The target is a DUF1801 domain-containing protein from Burkholderiales, possibly just one domain of it.

Target sequence: MPATYAAIKRAVIDVVDDFASKDDVVDNYKPSGGKLYDAKTKLITLYINDPVLAMMPIRFNKALRKVAGSGWKNVGSLDLMKKKTIGDLIKLACSAAKVTVSAGEPT

Starting nanobody, numbered sequentially: QVQLQESGGGLVQPGGSLRLSCAASGTIIRRRLMGWYRQAPGKERELVASITRSGITYYAESVEGRFTISRDNVKNTLYLQMNSLKPEDTAMYYCRDIHRGSWGQGTQVTVSS

Computed backbone of the complex, before any changes:
């Protein structure tokens, strides 16, 4: 079954949530308290900087391989570092899964 | 502001065990990506172990199976249980709040016969 943008987006957001800080600032991202994570969300507002991104490959690849299947190309620390938004990560994951992003699918 | 205080280092014979502690204030350990790093003389500081907010752990290959990272969310304290210690584990060990970029002062571990 081919991977979909929606499945990739969900997997990326789950990984981001696991690596995000949950201090007082992060409370603004609770579903009941307001803003949901989306492609425009800046990783730095979740305290996900280059050192955090460099540590994500194992979890990122594991999560994305589940939804993309055998065609998934593992990403490394250098691929993840310097990313600024959740959308940047979705775009990277779609590229690694060979999923074309359609008009109206935010990245 | 984040303050991290390491303790539990010392001199131990090969094959021995130590438990390092990192008491934290100004951060909530269960809400962070936390790590233990070490720096041997003349070497770069290296990640030894980390634990995510959800409790998923990572270990450097050189310590996997011998070291265990854990935390006590009530005491807001991070731990590193080090078993089967080897001379190559000799280093200054640092606790880190990776999100904030904060470091503790370090605690020395020396493994020598």

Every structure and effect on binding below is a computer prediction rather than a measurement.

## Design 1

R31->S, I56->V and I98->W vs. the starting nanobody: predicted advantage to the start. These residues, spread across the CDRs, originally touch the target's K22/D23, R59 and P51/V52/M55, respectively. The variant has no reliable binding pose, so no single swap can be blamed.

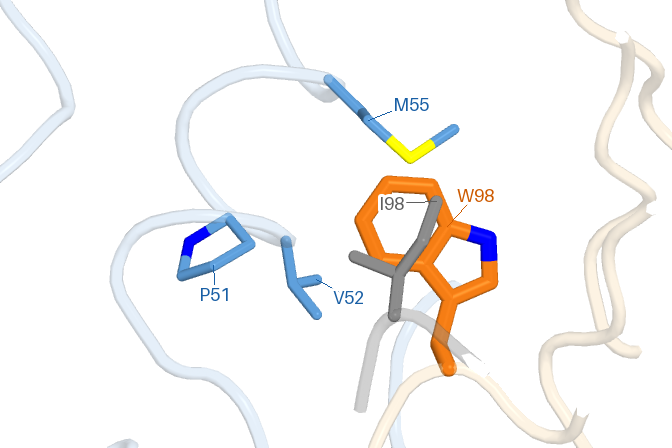
I98->W beside target P51, V52 and M55, with the old side chain gray, the new one orange and target residues blue. Each close-up shows one of several predicted models, with close polar atoms joined by dashes; only those that persist from model to model count as bonds in the text.

## Design 2

After R31->L, S54->G and R100->T, the binder is expected to lose much of its affinity. Its placement becomes uncertain. Previously, R31 lies against target K22 and D23, S54 (CDR2) hydrogen-bonds to D18, and R100 (CDR3) salt-bridges D23. Removing so much polar chemistry from an acidic patch plausibly hurts.

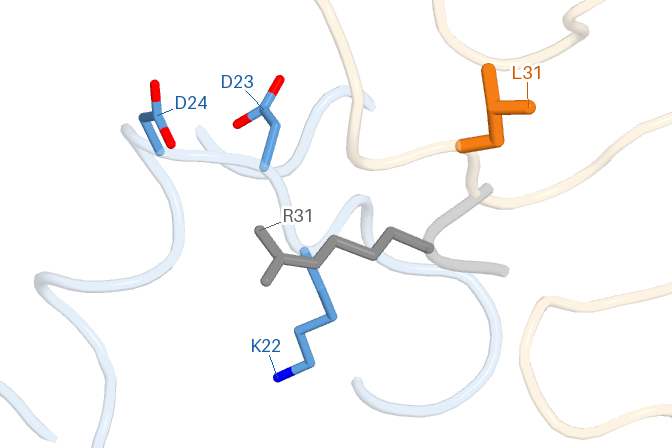
R31->L, overlaid on the earlier pose, near target K22, D23 and D24.

## Design 3

For predicted binding, Y58->R in CDR2 is harmful. The tyrosine rests on target I58, and the arginine variant cannot be placed with confidence. A charged group is probably a poor partner for that hydrophobic side chain.

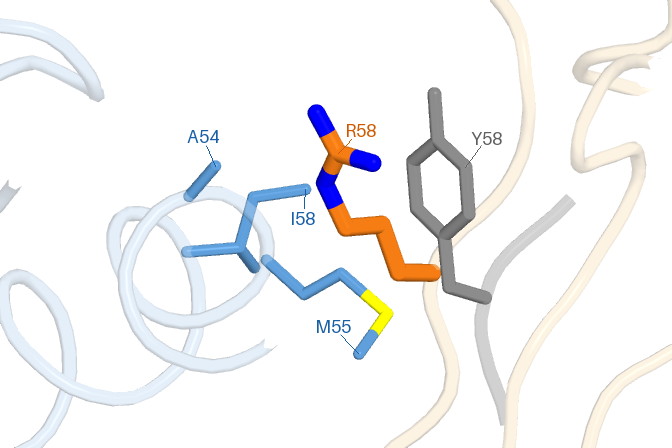
Y58->R near target A54, M55 and I58.

## Design 4

L33->G vs. the running best, still the start: the prediction favors the running best. This CDR1 leucine contacts the target's helical residues F19, V52 and M55. Glycine presumably leaves that hydrophobic patch unfilled, and no convincing pose emerges.

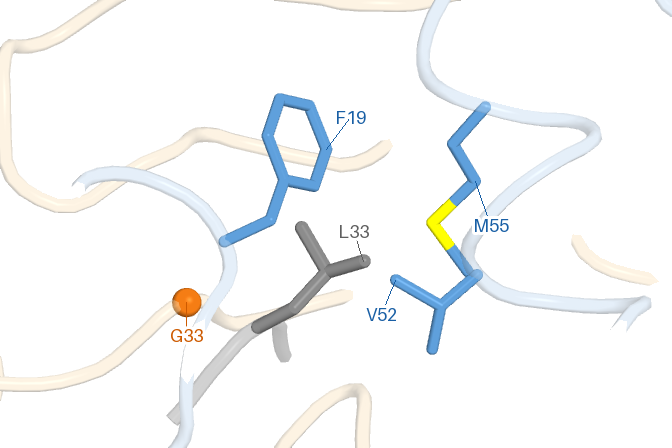
L33->G facing target F19, V52 and M55.

## Design 5

After L33->M and T52->K, modelled affinity falls sharply. The binding mode is unresolved. T52 (CDR2) originally hydrogen-bonds to target D18 while nestling against F19. Lysine may be too long there despite its complementary charge, though methionine could also contribute.

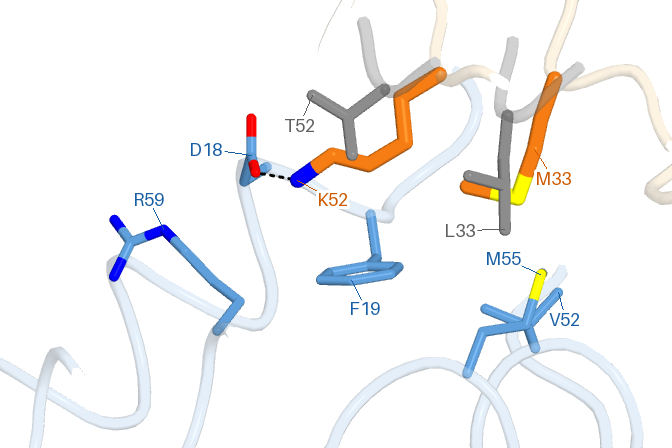
L33->M and T52->K near target D18, F19, V52 and M55.

## Design 6

For predicted binding, R53->K in CDR2 is beneficial, and it becomes the running best. Arginine salt-bridges target D17 but sits near the like-charged K22. Lysine gives up the bridge, keeps a hydrogen bond to D17's backbone, and adds bonds to D18 and the backbones of A20 and K22. Those bonds and reduced repulsion may outweigh the losses, which include binder R32's salt bridge to target D23.

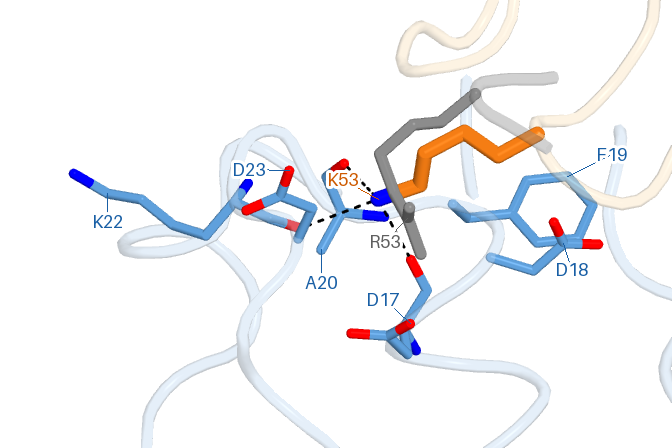
R53->K among target D17, D18, A20 and K22.

## Design 7

L33->I and T52->A vs. the running best: a large predicted advantage to the running best. The variant has no dependable pose. Alanine cannot supply threonine's hydroxyl to target D18, a plausible cost, but isoleucine also reshapes the side chain facing F19 and V52.

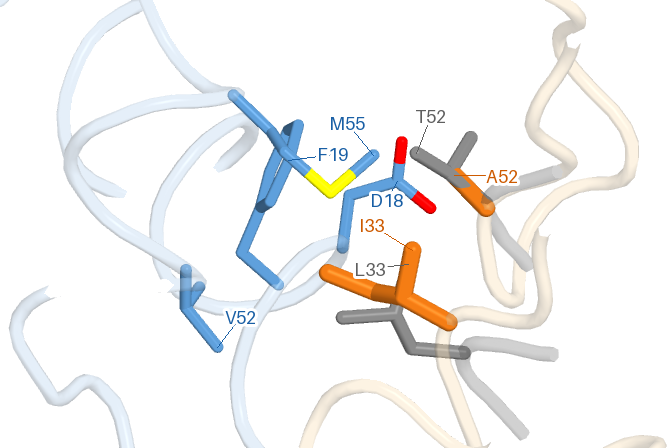
L33->I and T52->A near target D18, F19, V52 and M55.

## Design 8

After I98->L in CDR3, the binder is expected to bind more weakly than the running best. Both isomers touch target M55, although binder Y58 loses its own contact there. The contacts don't clearly explain the drop.

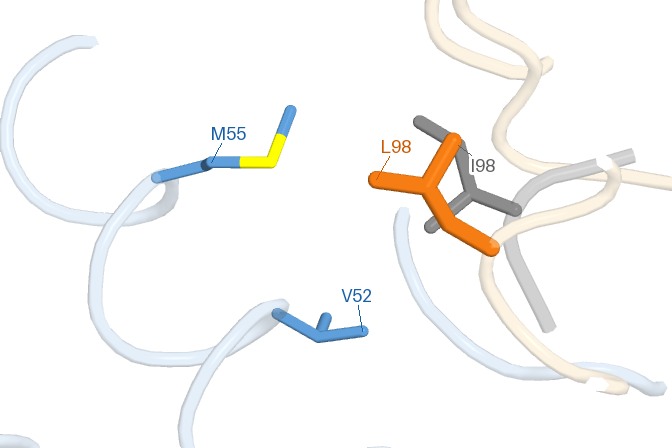
I98->L beside target V52 and M55.

## Design 9

For modelled binding, S50->N with I98->V is very harmful. At CDR2 position 50, asparagine presses against target M55, which serine only grazes, and valine keeps position 98's contact with it. A polar amide may suit methionine poorly, but the contacts don't account for so large a loss.

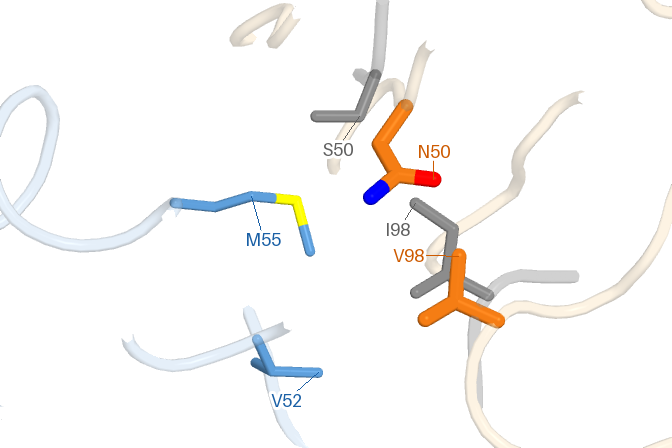
I98->V and S50->N near target V52 and M55.

## Design 10

R32->H, S50->A and H99->N vs. the running best: predicted advantage to the variant, so all three carry forward. H32 (CDR1) rests on target S21 instead of bonding to its backbone, and A50 gives M55 a small nonpolar partner. N99 (CDR3) keeps histidine's hydrogen bond to the target's F19 backbone and adds bonds to Y47's backbone and to N49. That richer network could help, though no swap is isolated.

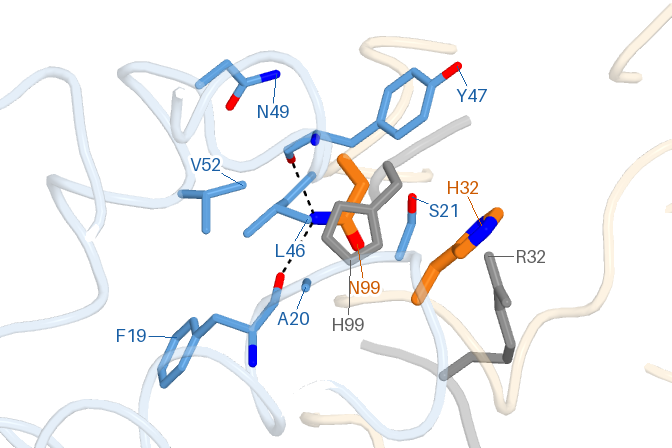
H99->N and R32->H near target F19, S21, Y47 and N49.

## Design 11

After L33->F and S54->D, computed affinity drops steeply. Phenylalanine touches the same target residues as leucine: F19, V52 and M55. Aspartate, however, replaces serine's hydrogen bonds to target D18 with a nearby like charge. Repulsion is the likelier culprit, though the ring's bulk may matter too.

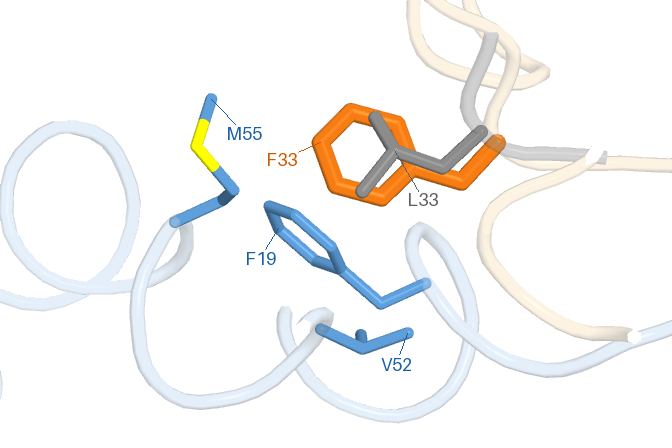
L33->F against target F19, V52 and M55.

## Design 12

For predicted binding, S54->G with Y58->S is detrimental. Neither smaller residue keeps a stable hold on the target. Position 54's hydrogen bonds to D18 and position 58's contact with target I58 both vanish, and either loss could be responsible.

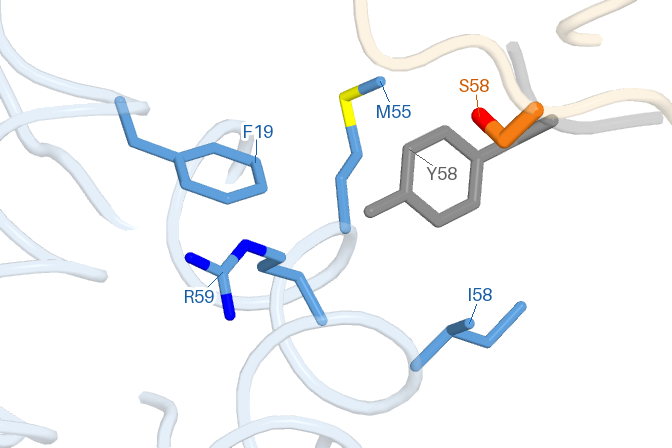
Y58->S near target M55, I58 and R59.

## Design 13

L33->V and I56->F vs. the running best: the prediction favors the variant, which takes over. Valine lets go of target V52 but retains F19 and M55. In CDR2, phenylalanine reaches target I58 as well as R59, which isoleucine already touches. The ring's broader coverage may help, but the swaps share the credit.

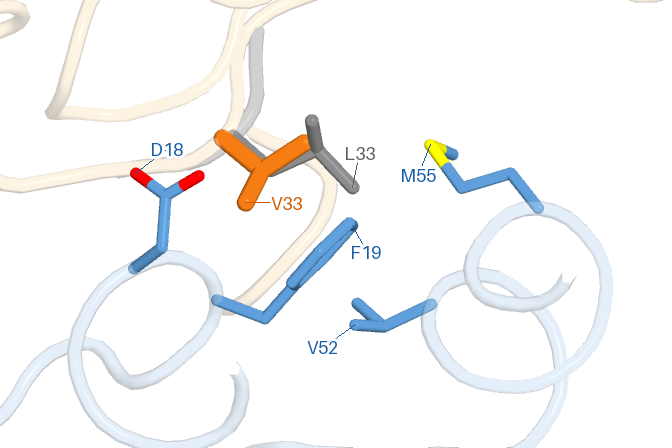
L33->V near target F19, V52 and M55.

## Design 14

After K53->Y and R100->L, the binder gains predicted affinity, and both swaps are kept. Tyrosine sheds lysine's bonds to the backbones of target D17, A20 and K22, but keeps a backbone bond to D18 and lies against D18 and K22. Leucine preserves arginine's contact with target Y47, while binder H32 gains a hydrogen bond to S21. Apparently, neither swapped position needs a positive charge.

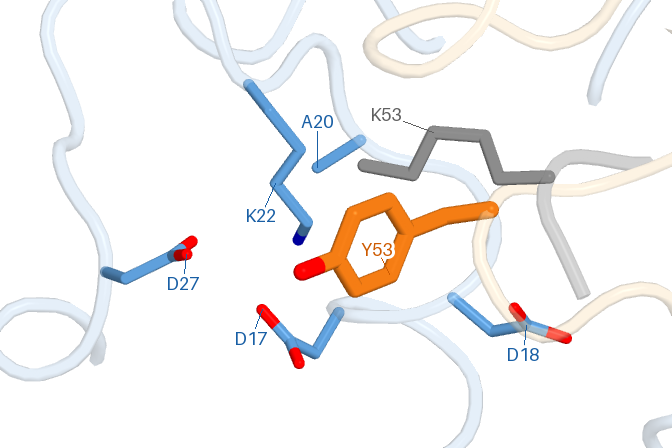
K53->Y near target D17, D18, A20 and K22.

## Design 15

For predicted binding, I98->S makes no real difference, so isoleucine stays. Serine still touches target M55 but loses P51, V52 and a backbone hydrogen bond to N49. Binder framework residue Y37 now reaches M55, perhaps compensating.

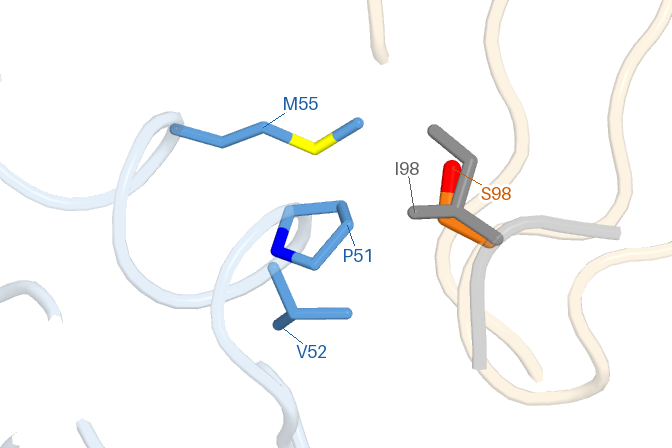
I98->S near target P51, V52 and M55.

## Design 16

V33->I, S54->N and L100->V vs. the running best: predicted advantage to the running best. Isoleucine trades target M55 for V52, and asparagine preserves the hydrogen bonding to D18. The shorter V100 no longer holds onto target Y47, making lost packing a reasonable suspect.

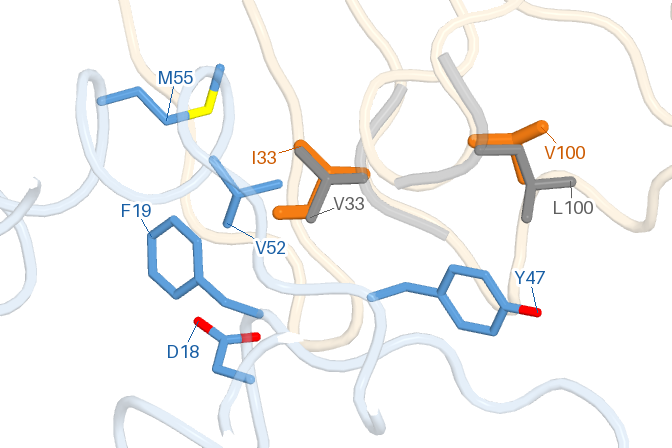
V33->I and L100->V near target F19, Y47, V52 and M55.

## Design 17

After R31->W, S54->Y and F56->S, expected affinity declines. Tryptophan keeps the backbone bond to target K22 and adds contact with D23, while tyrosine bonds to D17 and, through its backbone, D18. Serine abandons target I58 and only brushes R59, which may outweigh those additions.

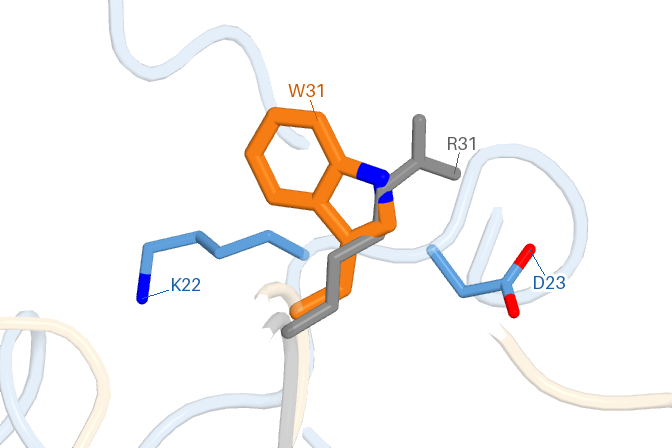
R31->W beside target K22 and D23.

## What this target wants

Design 14 is the overall best, with a confident pose and much better predicted binding than the start. It carries R32->H, L33->V, S50->A, R53->Y, I56->F, H99->N and R100->L.

Final sequence: QVQLQESGGGLVQPGGSLRLSCAASGTIIRRHVMGWYRQAPGKERELVAAITYSGFTYYAESVEGRFTISRDNVKNTLYLQMNSLKPEDTAMYYCRDINLGSWGQGTQVTVSS

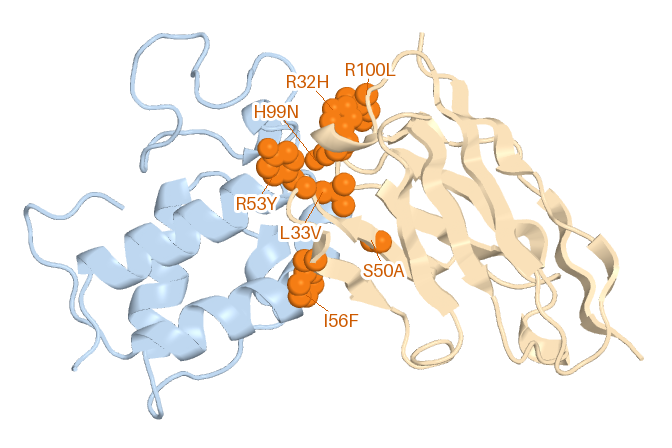
The final complex, with the target pale blue, the binder pale orange and changed side chains as orange spheres.

The predictions favor nonpolar cover for the target's helices: modest binder side chains at 33 and 50 against M55, with 33 also meeting F19, and aromatics at 56 and 58 against target I58. Binder I98 covers P51, V52 and M55, though serine does about as well in the final design.

They also favor neutral hydrogen-bonding partners: binder T52 and S54 for target D18, H32 for S21 and D23, and N99 for the backbones of F19 and Y47. Binder R31 and Y53 contribute backbone bonds and lie against target K22, while L100 reaches target Y47. The starting salt bridges appear dispensable.

Avoid glycine at binder position 33, arginine at 58 and leucine at 98, each predicted to hurt alone. Evidence from combined swaps also argues, less firmly, against an acid at 54, losing the threonine at 52, or shrinking 56 or L100.